The surface this nanobody covered was made up of two helical stretches and the neighbouring loops of an anti-sigma factor antagonist from Streptosporangiaceae. Every structure and binding effect below came from a model, and experiments might show something different.

Target: MFQADLTINDGIVVIQLSGDLDASSAPSFHEILQQAAGHSPERLCLAMHNLKYISSAGVRGLVFARQKMGDDVEVIVEGANESVAETIRLTGMEHALTIRSSFSG

Starting nanobody: EVQLVESGGGLVQAGGSLRLFCAASGFTLGDYLVAWLRQAPGKRREWVALILDEGFTKYADSVKDRFTISRDNAKNTVSLQMNSLKPEDTAIYFCARRQSRSPGLWGQGTQVTVSS

Predicted starting complex, target first:
Amino acid sequence: MFQADLTINDGIVVIQLSGDLDASSAPSFHEILQQAAGHSPERLCLAMHNLKYISSAGVRGLVFARQKMGDDVEVIVEGANESVAETIRLTGMEHALTIRSSFSG
Amino acid sequence: EVQLVESGGGLVQAGGSLRLFCAASGFTLGDYLVAWLRQAPGKRREWVALILDEGFTKYADSVKDRFTISRDNAKNTVSLQMNSLKPEDTAIYFCARRQSRSPGLWGQGTQVTVSS
Repeated sequence: MFQADLTINDGIVVIQLSGDLDASSAPSFHEILQQAAGHSPERLCLAMHNLKYISSAGVRGLVFARQKMGDDVEVIVEGANESVAETIRLTGMEHALTIRSSFSG
Repeated sequence: EVQLVESGGGLVQAGGSLRLFCAASGFTLGDYLVAWLRQAPGKRREWVALILDEGFTKYADSVKDRFTISRDNAKNTVSLQMNSLKPEDTAIYFCARRQSRSPGLWGQGTQVTVSS
């Protein structure tokens, strides 16, 4: 159902997210974000190509990610579907995150 | 049919206060995250405030400490208390909800005009 897979490559941490990011999965997301922060990355990429849904609990997780990494770390959201991307925009984090699609526009 | 309707806008002098309301019909607003956004003439729409269904709030830096978003589930509304208004707060204010797999729902907006 929900899956979060962490990959590390010299200053870049990638978390591959799949399934539903909701109240039941938010603790797993928080745990892997703690692991990511422990690597002191220059960039954190949240790969959402297979993420189907994000709830309020998932939104809280994104707020936590921005805060935990600090201002010096670029936090990238990549591949979010239109529903997930629209939800993220309504949180006011559009300017605090780098949002990329899978393809041009 | 589901709708969001904003109200409470109007003309106010700088330093004044207004309270905006976002009223839902056809669904329970308390199950949703709700955001306020605004669009001033000649500018892009900008995010103002967020309230989550469990009560967490977040504000744009430009309105922090002046605006307060709150939820009244008994009345099926979200409100935006706007204090210490400035001319740069002049805009059409929209509420929006999200948290379903369906497209988001937006109101038609309410005009706020702050005279100097």

Numbering runs sequentially along each chain, not by an antibody scheme. Changed residues are always the binder's, and the partners they touch are the target's.

At the start, which served as the first running best, the binder's Ala35, Leu37, Trp47, Ala96 and Trp106 gathered around the target's Leu90. CDR2 covered the target's helix from Ser56 to Val63, while CDR3 reached from Glu86 across to Asp20 and Tyr53.

The first variant was Leu33Pro + Glu54Val + Arg98Asn. Leu33 in CDR1 had grazed Ser56, Thr87 and Leu90, and Glu54 in CDR2 had paired with Arg60. Arg98 in CDR3 had bonded to Ser83, Glu86 and Thr87 and leaned on Leu90. Predicted binding was sharply reduced, and no reliable complex emerged. Losing salt bridges to both helices may have been responsible.

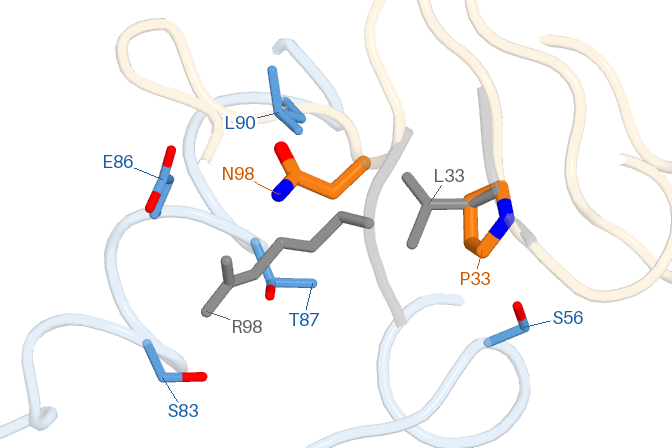
Arg98Asn and Leu33Pro overlaid on the earlier pose near Ser56, Glu86, Thr87 and Leu90, with old side chains gray, new ones orange and target residues blue. These views use one predicted model apiece and draw its polar contacts as dashes; the discussion ignores those that don't recur across predictions.

Next came Leu52Thr + Arg98Gln + Gly104Arg. Leu52 had rested on Ser56, Val59 and Arg60, Arg98 had its polar network, and Gly104 had skimmed Glu86. Predicted affinity decreased. Arg104 paired with Glu86, but Thr52 reached only Ser56, Gln98 kept only packing, and the binder's Trp106 left Leu90. The new bridge apparently could not repay those losses.

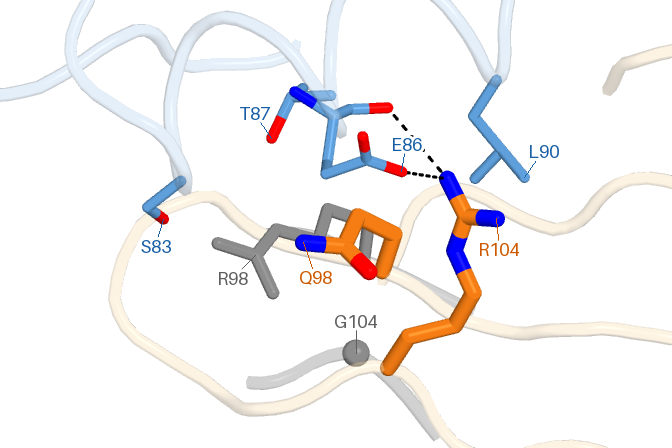
Arg98Gln and Gly104Arg near Ser83, Glu86, Thr87 and Leu90.

In Asp53Glu + Arg97Gln + Arg98Thr, Asp53 had hydrogen-bonded to Ser56, Arg97 had brushed Leu90, and Arg98 had bridged to Glu86. The set was predicted to be tolerated, without gain. Glu53 still bound Ser56, Thr98 held Thr87 and Leu90, and the binder's Gly104 backbone and Trp106 picked up Glu86, perhaps replacing the bridge.

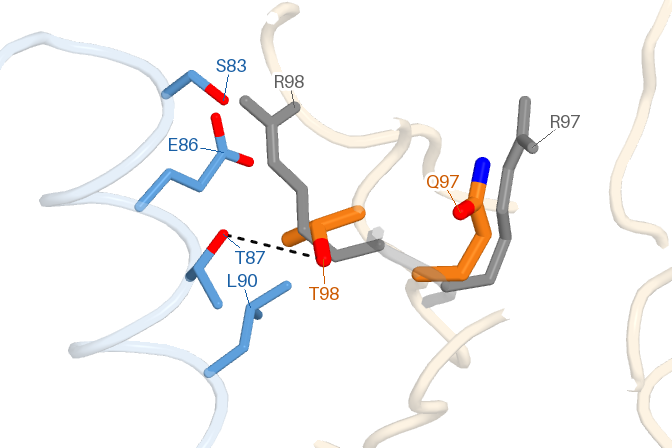
Arg98Thr and Arg97Gln near Ser83, Glu86, Thr87 and Leu90.

Leu52Ile + Gly104Tyr altered the leucine lying over Ser56, Val59 and Arg60 and the glycine beside Glu86. By the model, it was far less likely to bind, and its placement was uncertain. Either isoleucine's earlier branch or tyrosine's bulk could have spoiled the fit.

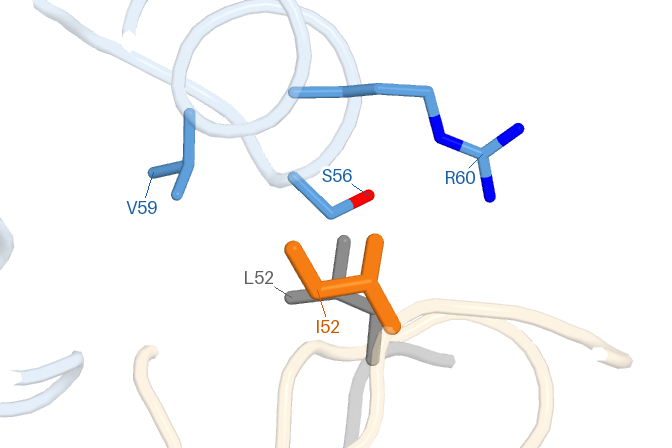
Leu52Ile beside Ser56, Val59 and Arg60.

Then came Leu50Asp + Phe56Asp + Gln99Trp + Arg101Ile. Leu50 had covered Thr91, Phe56 had lain against Arg60 and Val63, Gln99 had skirted Tyr53, and Arg101 had engaged Asp20 and Tyr53. This was predicted to be very damaging. No dependable pose remained, plausibly because carboxylates replaced hydrophobic contacts.

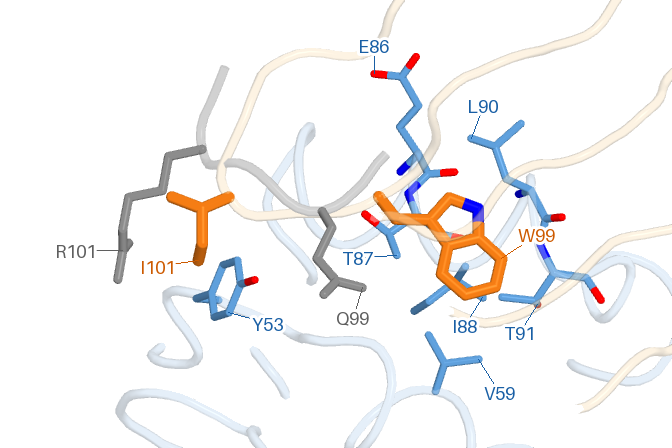
Gln99Trp and Arg101Ile overlaid on the earlier pose near Tyr53, Val59, Thr87 and Leu90.

Glu54Asp + Lys58Arg + Arg98Gln + Gly104Ala changed the partner of Arg60, a lysine loosely near Thr91, and the arginine and glycine beside Glu86. Predicted binding improved, making this the running best. Asp54 kept the bridge, Arg58 bonded to Thr91's backbone, and Gln98 and the Ala104 backbone both bonded to Glu86. The binder's Ser100 also gained bonds to Ile54 and Ser83. Since Gln98 had appeared in a weaker variant too, the benefit probably depended on the combination.

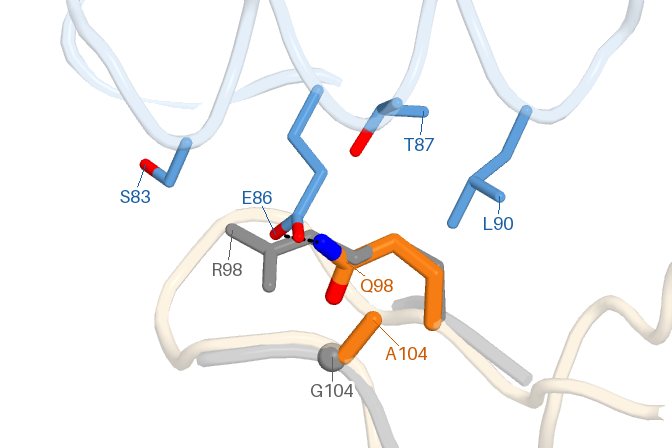
Arg98Gln and Gly104Ala near Ser83, Glu86, Thr87 and Leu90.

On that background, Ala35Met + Leu50Gly + Ala104Asn replaced residues touching Leu90, Thr91 and Glu86, respectively. Predicted affinity fell steeply, with no trustworthy pose. Methionine may have crowded Leu90 while glycine left Thr91 uncovered.

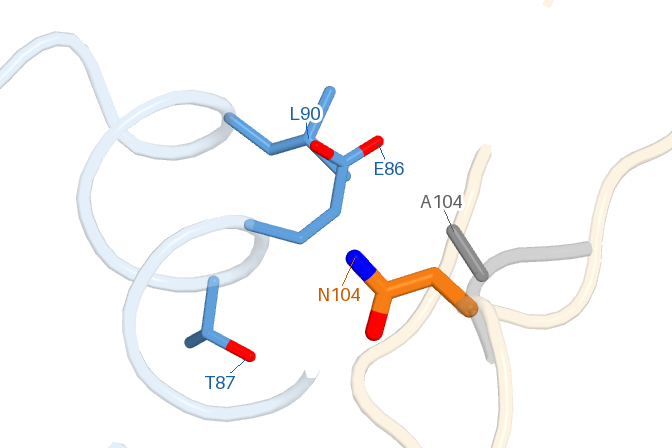
Ala104Asn near Glu86, Thr87 and Leu90.

Leu33Ile + Leu50Arg + Asp54Leu + Ala96Pro followed. Leu33 had sat lightly by Val59, Thr87 and Thr91, Leu50 on Thr91, Asp54 against Arg60, and Ala96 on Leu90. The model made binding much less likely and settled on no pose. A buried charge, a lost bridge and a proline within a strand were all possible causes.

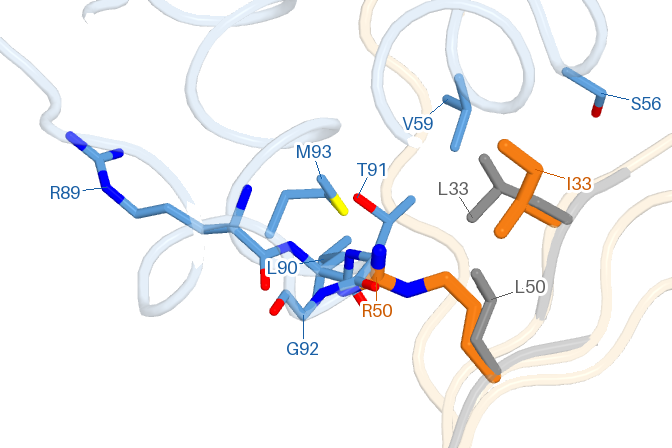
Leu33Ile and Leu50Arg overlaid on the earlier pose near Val59, Leu90 and Thr91.

With Leu50Trp + Ser100Tyr, the old leucine had covered Thr91, while the serine had touched Tyr53 and Thr87 and bonded to Ile54 and Ser83. Predicted binding was greatly reduced. Trp50 reached Val59 and Thr91, and Tyr100 reached Asp20 and Tyr53, but the binder's Leu52, Phe56 and Arg58 all lost contacts. The larger rings may have displaced CDR2.

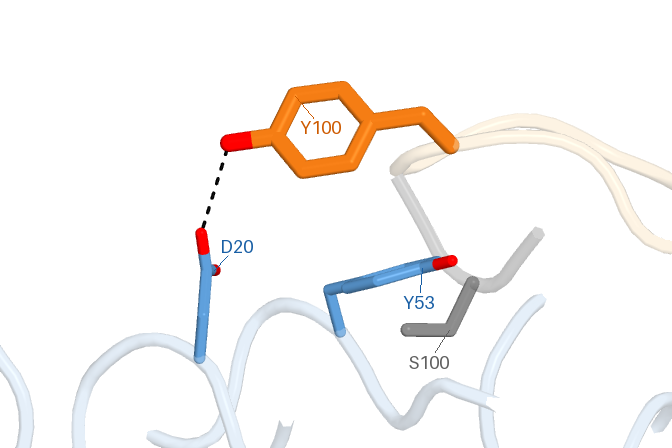
Ser100Tyr near Asp20 and Tyr53, with the old binder laid onto the new pose.

Leu50Ile + Arg101Val + Ala104Arg changed the contacts with Thr91, with Asp20 and Tyr53, and with Glu86. Predicted affinity dropped markedly. Ile50 still covered Thr91, but Val101 kept only Tyr53. Arg104 bonded to Glu86's backbone and moved onto Leu90, which the binder's Trp106 left, while Gln98 released Glu86. Both Arg104 variants had lost that tryptophan contact, suggesting competition for space.

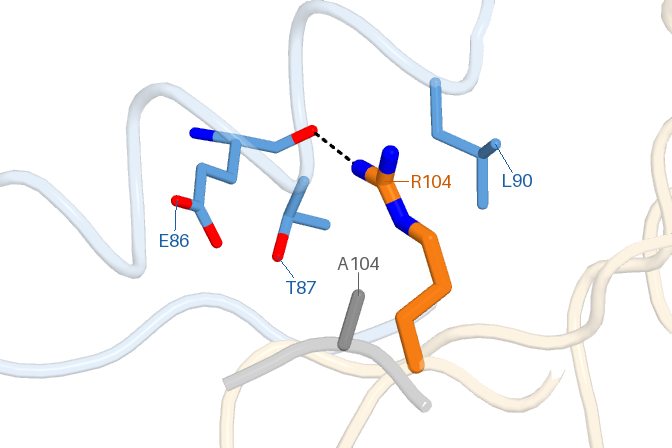
Ala104Arg near Glu86, Thr87 and Leu90.

Arg58Ile + Gln98Trp replaced an arginine bonded to Thr91's backbone and a glutamine touching Glu86, Thr87 and Leu90. The pair was predicted to be highly damaging, and no convincing complex formed. Tryptophan may have been too bulky for a site in the middle of the interface.

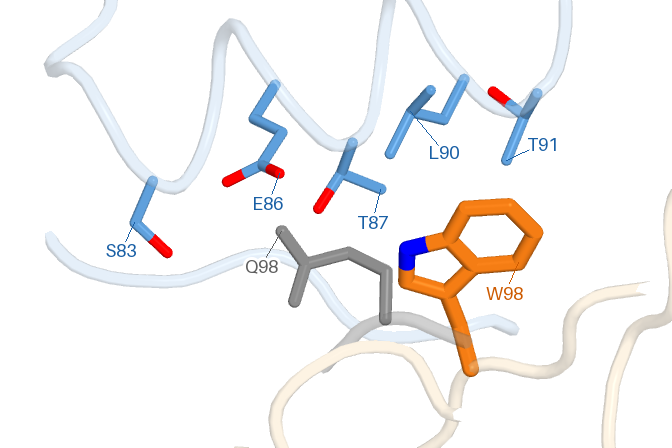
Gln98Trp near Glu86, Thr87, Leu90 and Thr91.

Leu33Asp + Leu52Val + Asp54Pro + Phe56Tyr altered Leu33, loosely beside Val59, and the CDR2 residues meeting Ser56, Val59, Arg60 and Val63. Binding became far less likely in the model, which could not place the nanobody reliably. Shorter packing and the lost acid probably loosened the hold on this helix.

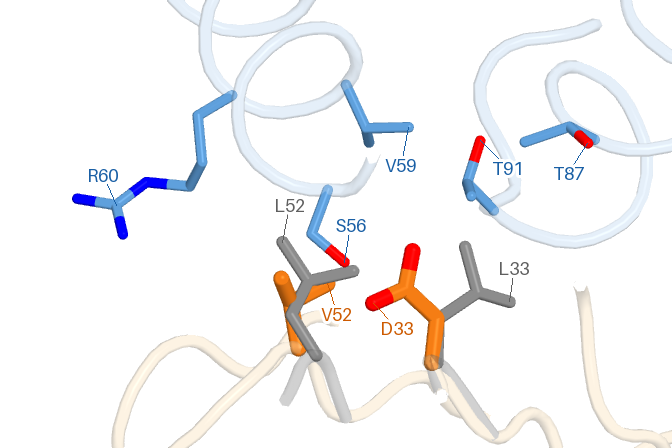
Leu52Val and Leu33Asp overlaid on the earlier pose near Ser56, Val59, Arg60 and Thr91.

In Ser100Lys + Arg101Tyr, the serine had bonded to Ile54 and Ser83, and the arginine had bridged to Asp20. Both had touched Tyr53. Predicted affinity increased, and this became the running best. Lys100 took over the bridge, while Tyr101 hydrogen-bonded to Asp20 and lay against Lys52 and Tyr53. The binder's Gln98 traded Glu86 and Leu90 for bonds to Thr87 and Ile54's backbone. Keeping a positive charge while adding an aromatic face seemed to suit these loops.

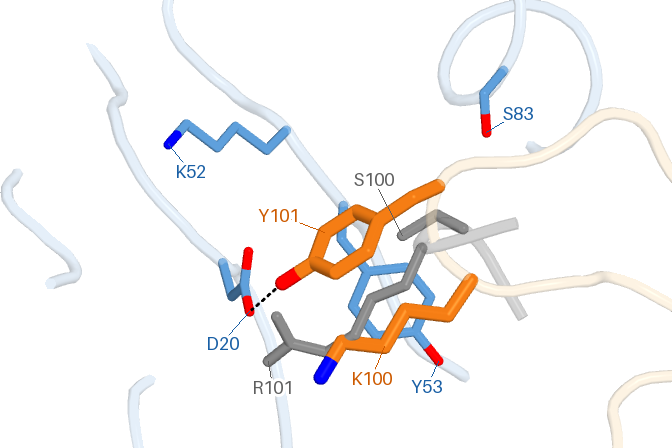
Ser100Lys and Arg101Tyr near Asp20, Lys52 and Tyr53, with the old binder laid onto the new pose.

From there, Leu33Gln + Arg58Val + Pro103Asn changed a leucine loosely between the helices, an arginine bonded to the Thr91 and Gly92 backbone, and a proline grazing Glu86. Predicted binding fell heavily. Gln33 touched Ser56 and Asn103 bonded to Glu82, but Val58 held nothing steadily. The lost bonds, or a polar group near the hydrophobic centre, may have mattered.

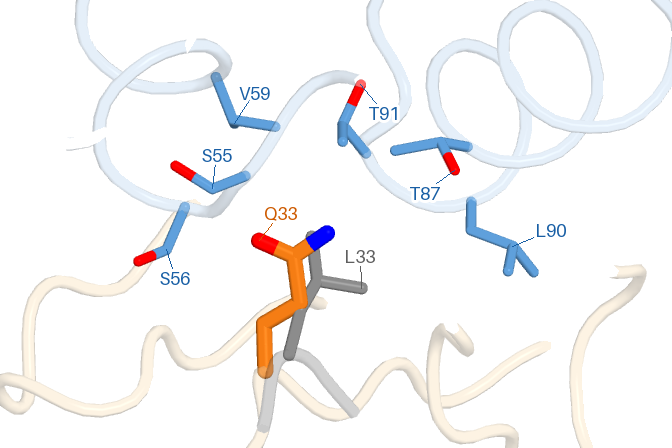
Leu33Gln near Ser56, Val59, Leu90 and Thr91.

Asp53Asn + Asp54Leu + Lys100Met removed the charged partners of Ser56, Arg60 and Asp20. The predicted damage was large. The nanobody docked differently, with Asn53 and Leu54 at Gln67 and Met100 on Val59, Arg60, Val63 and Thr91. Together, those charges had probably helped set its orientation.

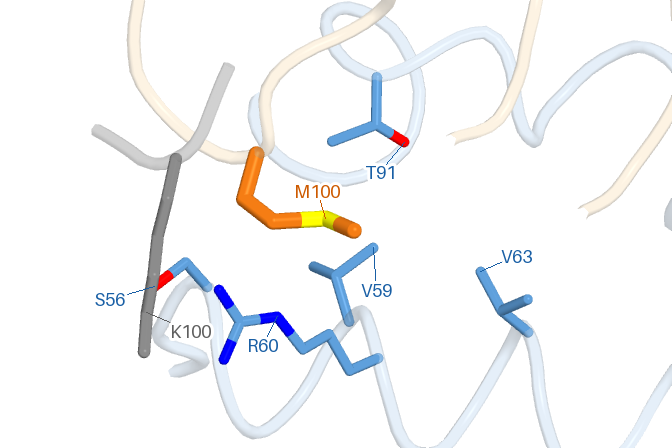
Lys100Met near Val59, Arg60, Val63 and Thr91, with the old binder laid onto the new pose.

In Arg58Leu + Lys100Pro + Ser102Arg + Pro103Leu, Arg58 had held the Thr91 and Gly92 backbone, Lys100 had paired with Asp20, and Ser102 and Pro103 had brushed Ser83 and Glu86. Predicted binding was essentially unchanged, so the running best stayed. The backbone bonds and bridge disappeared, as did the bond from the binder's Asp53 to Ser56. Pro100 kept Tyr53, and Leu103 settled on Glu82 and Glu86, perhaps compensating.

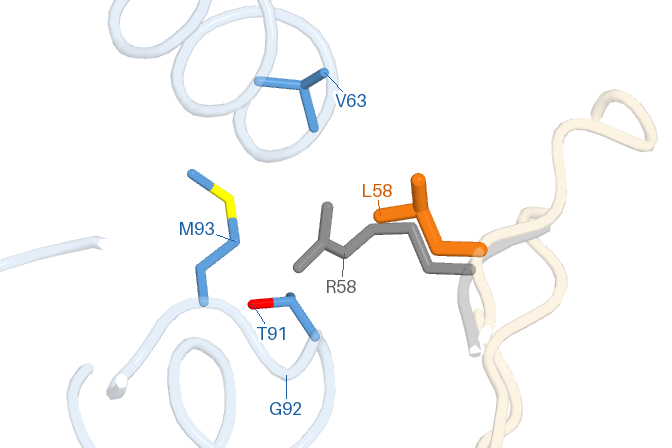
Arg58Leu near Val63, Thr91 and Gly92.

Ala35Leu + Asp54Asn + Phe56Tyr + Tyr101Phe changed the alanine on Leu90, the acid and ring beside Arg60, and the tyrosine bonded to Asp20. Predicted affinity decreased severely, leaving no credible pose. Crowding at Leu90 was a possible cause, as was losing the charge or the hydroxyl.

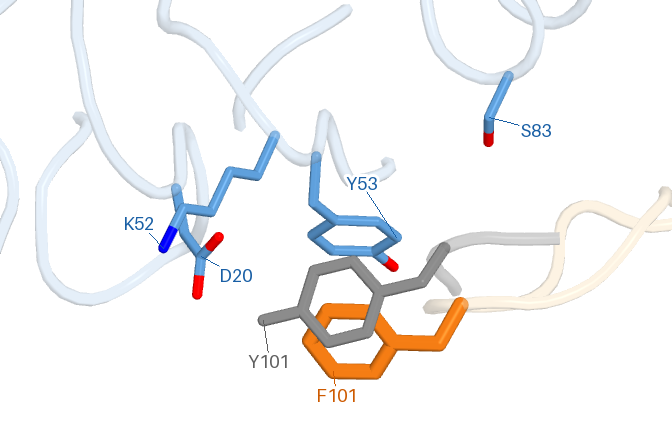
Tyr101Phe near Asp20, Lys52 and Tyr53.

Leu29Ile + Ser102Lys + Pro103Thr involved a CDR1 leucine with no lasting contact and two residues just reaching Ser83 and Glu86. It was predicted to be advantageous and became the running best. Thr103 lay against Glu82 and Glu86, while Ile29 and Lys102 added no contacts. That packing may have helped, though the contacts explained little of the gain.

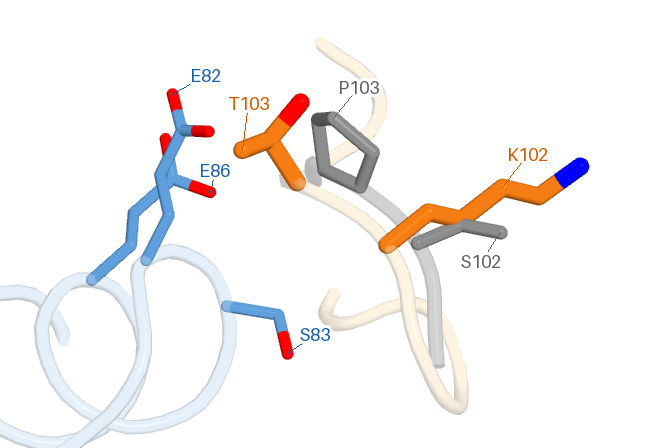
Pro103Thr and Ser102Lys near Glu82, Ser83 and Glu86.

Asp54Glu + Gln98Arg + Lys100Asn + Lys102Ser altered the partner of Arg60, the glutamine bonded to Ile54 and Thr87, the partner of Asp20, and the lysine near Ser83. Predicted binding was much reduced. Glu54 kept its bridge and Arg98 bonded to Ser83 and Thr87, but Asn100 lost Asp20. The binder's Tyr101 and Thr103 also lost packing on Asp20 and Glu82, suggesting that CDR3 had shifted.

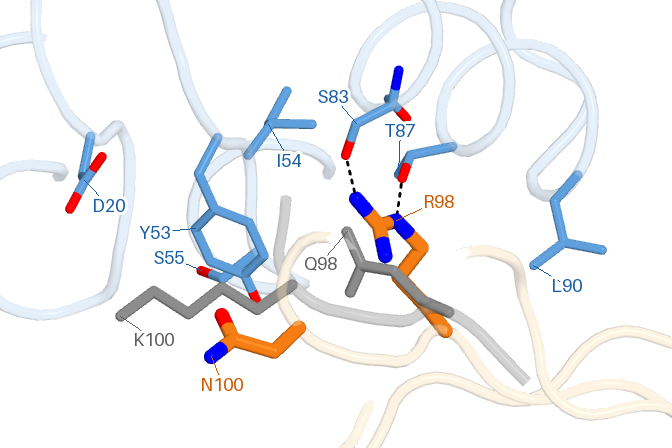
Gln98Arg and Lys100Asn near Asp20, Tyr53, Ile54, Ser83 and Thr87.

The overall best was therefore Leu29Ile + Glu54Asp + Lys58Arg + Arg98Gln + Ser100Lys + Arg101Tyr + Ser102Lys + Pro103Thr + Gly104Ala. Its interface was modelled confidently, and its predicted binding was greatly improved over the start.

Its sequence: EVQLVESGGGLVQAGGSLRLFCAASGFTIGDYLVAWLRQAPGKRREWVALILDDGFTRYADSVKDRFTISRDNAKNTVSLQMNSLKPEDTAIYFCARQQKYKTALWGQGTQVTVSS

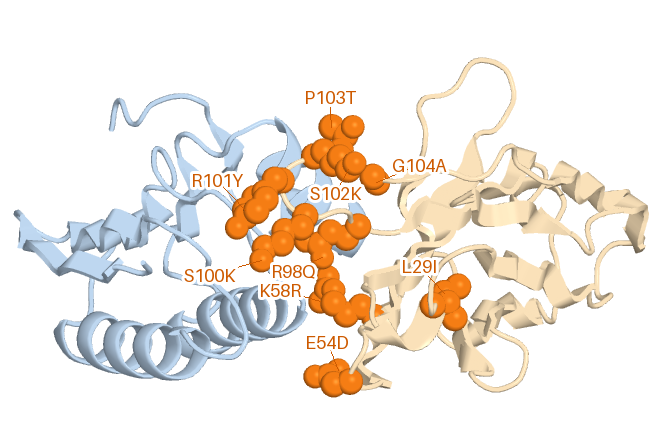
The final complex, with the target pale blue, the binder pale orange and side chains that differ from the start as orange spheres.

Because changes always came in groups, the preferences at single positions remained inferences. The predictions favored a hydrophobic cradle for the target's Leu90 and Thr91, built from the binder's Leu33, Leu37, Trp47, Leu50 and Trp106, with small alanines at 35 and 96. Along the target's Ser56 to Arg60 helix, they favored the binder's Leu52 and Phe56 for packing and acids at 53 and 54.

In CDR3, they favored glutamine at 98 facing Thr87, lysine and tyrosine at 100 and 101 facing Asp20 and Tyr53, and threonine and alanine at 103 and 104 beside Glu82 and Glu86. The polar contacts of the binder's Arg58 and Lys100 appeared useful but replaceable. Predicted binding fell in every variant that replaced the binder's Leu50 or Leu52, removed the acid at 54, enlarged Ala35, or put anything bigger than alanine at 104, so those were the changes to avoid.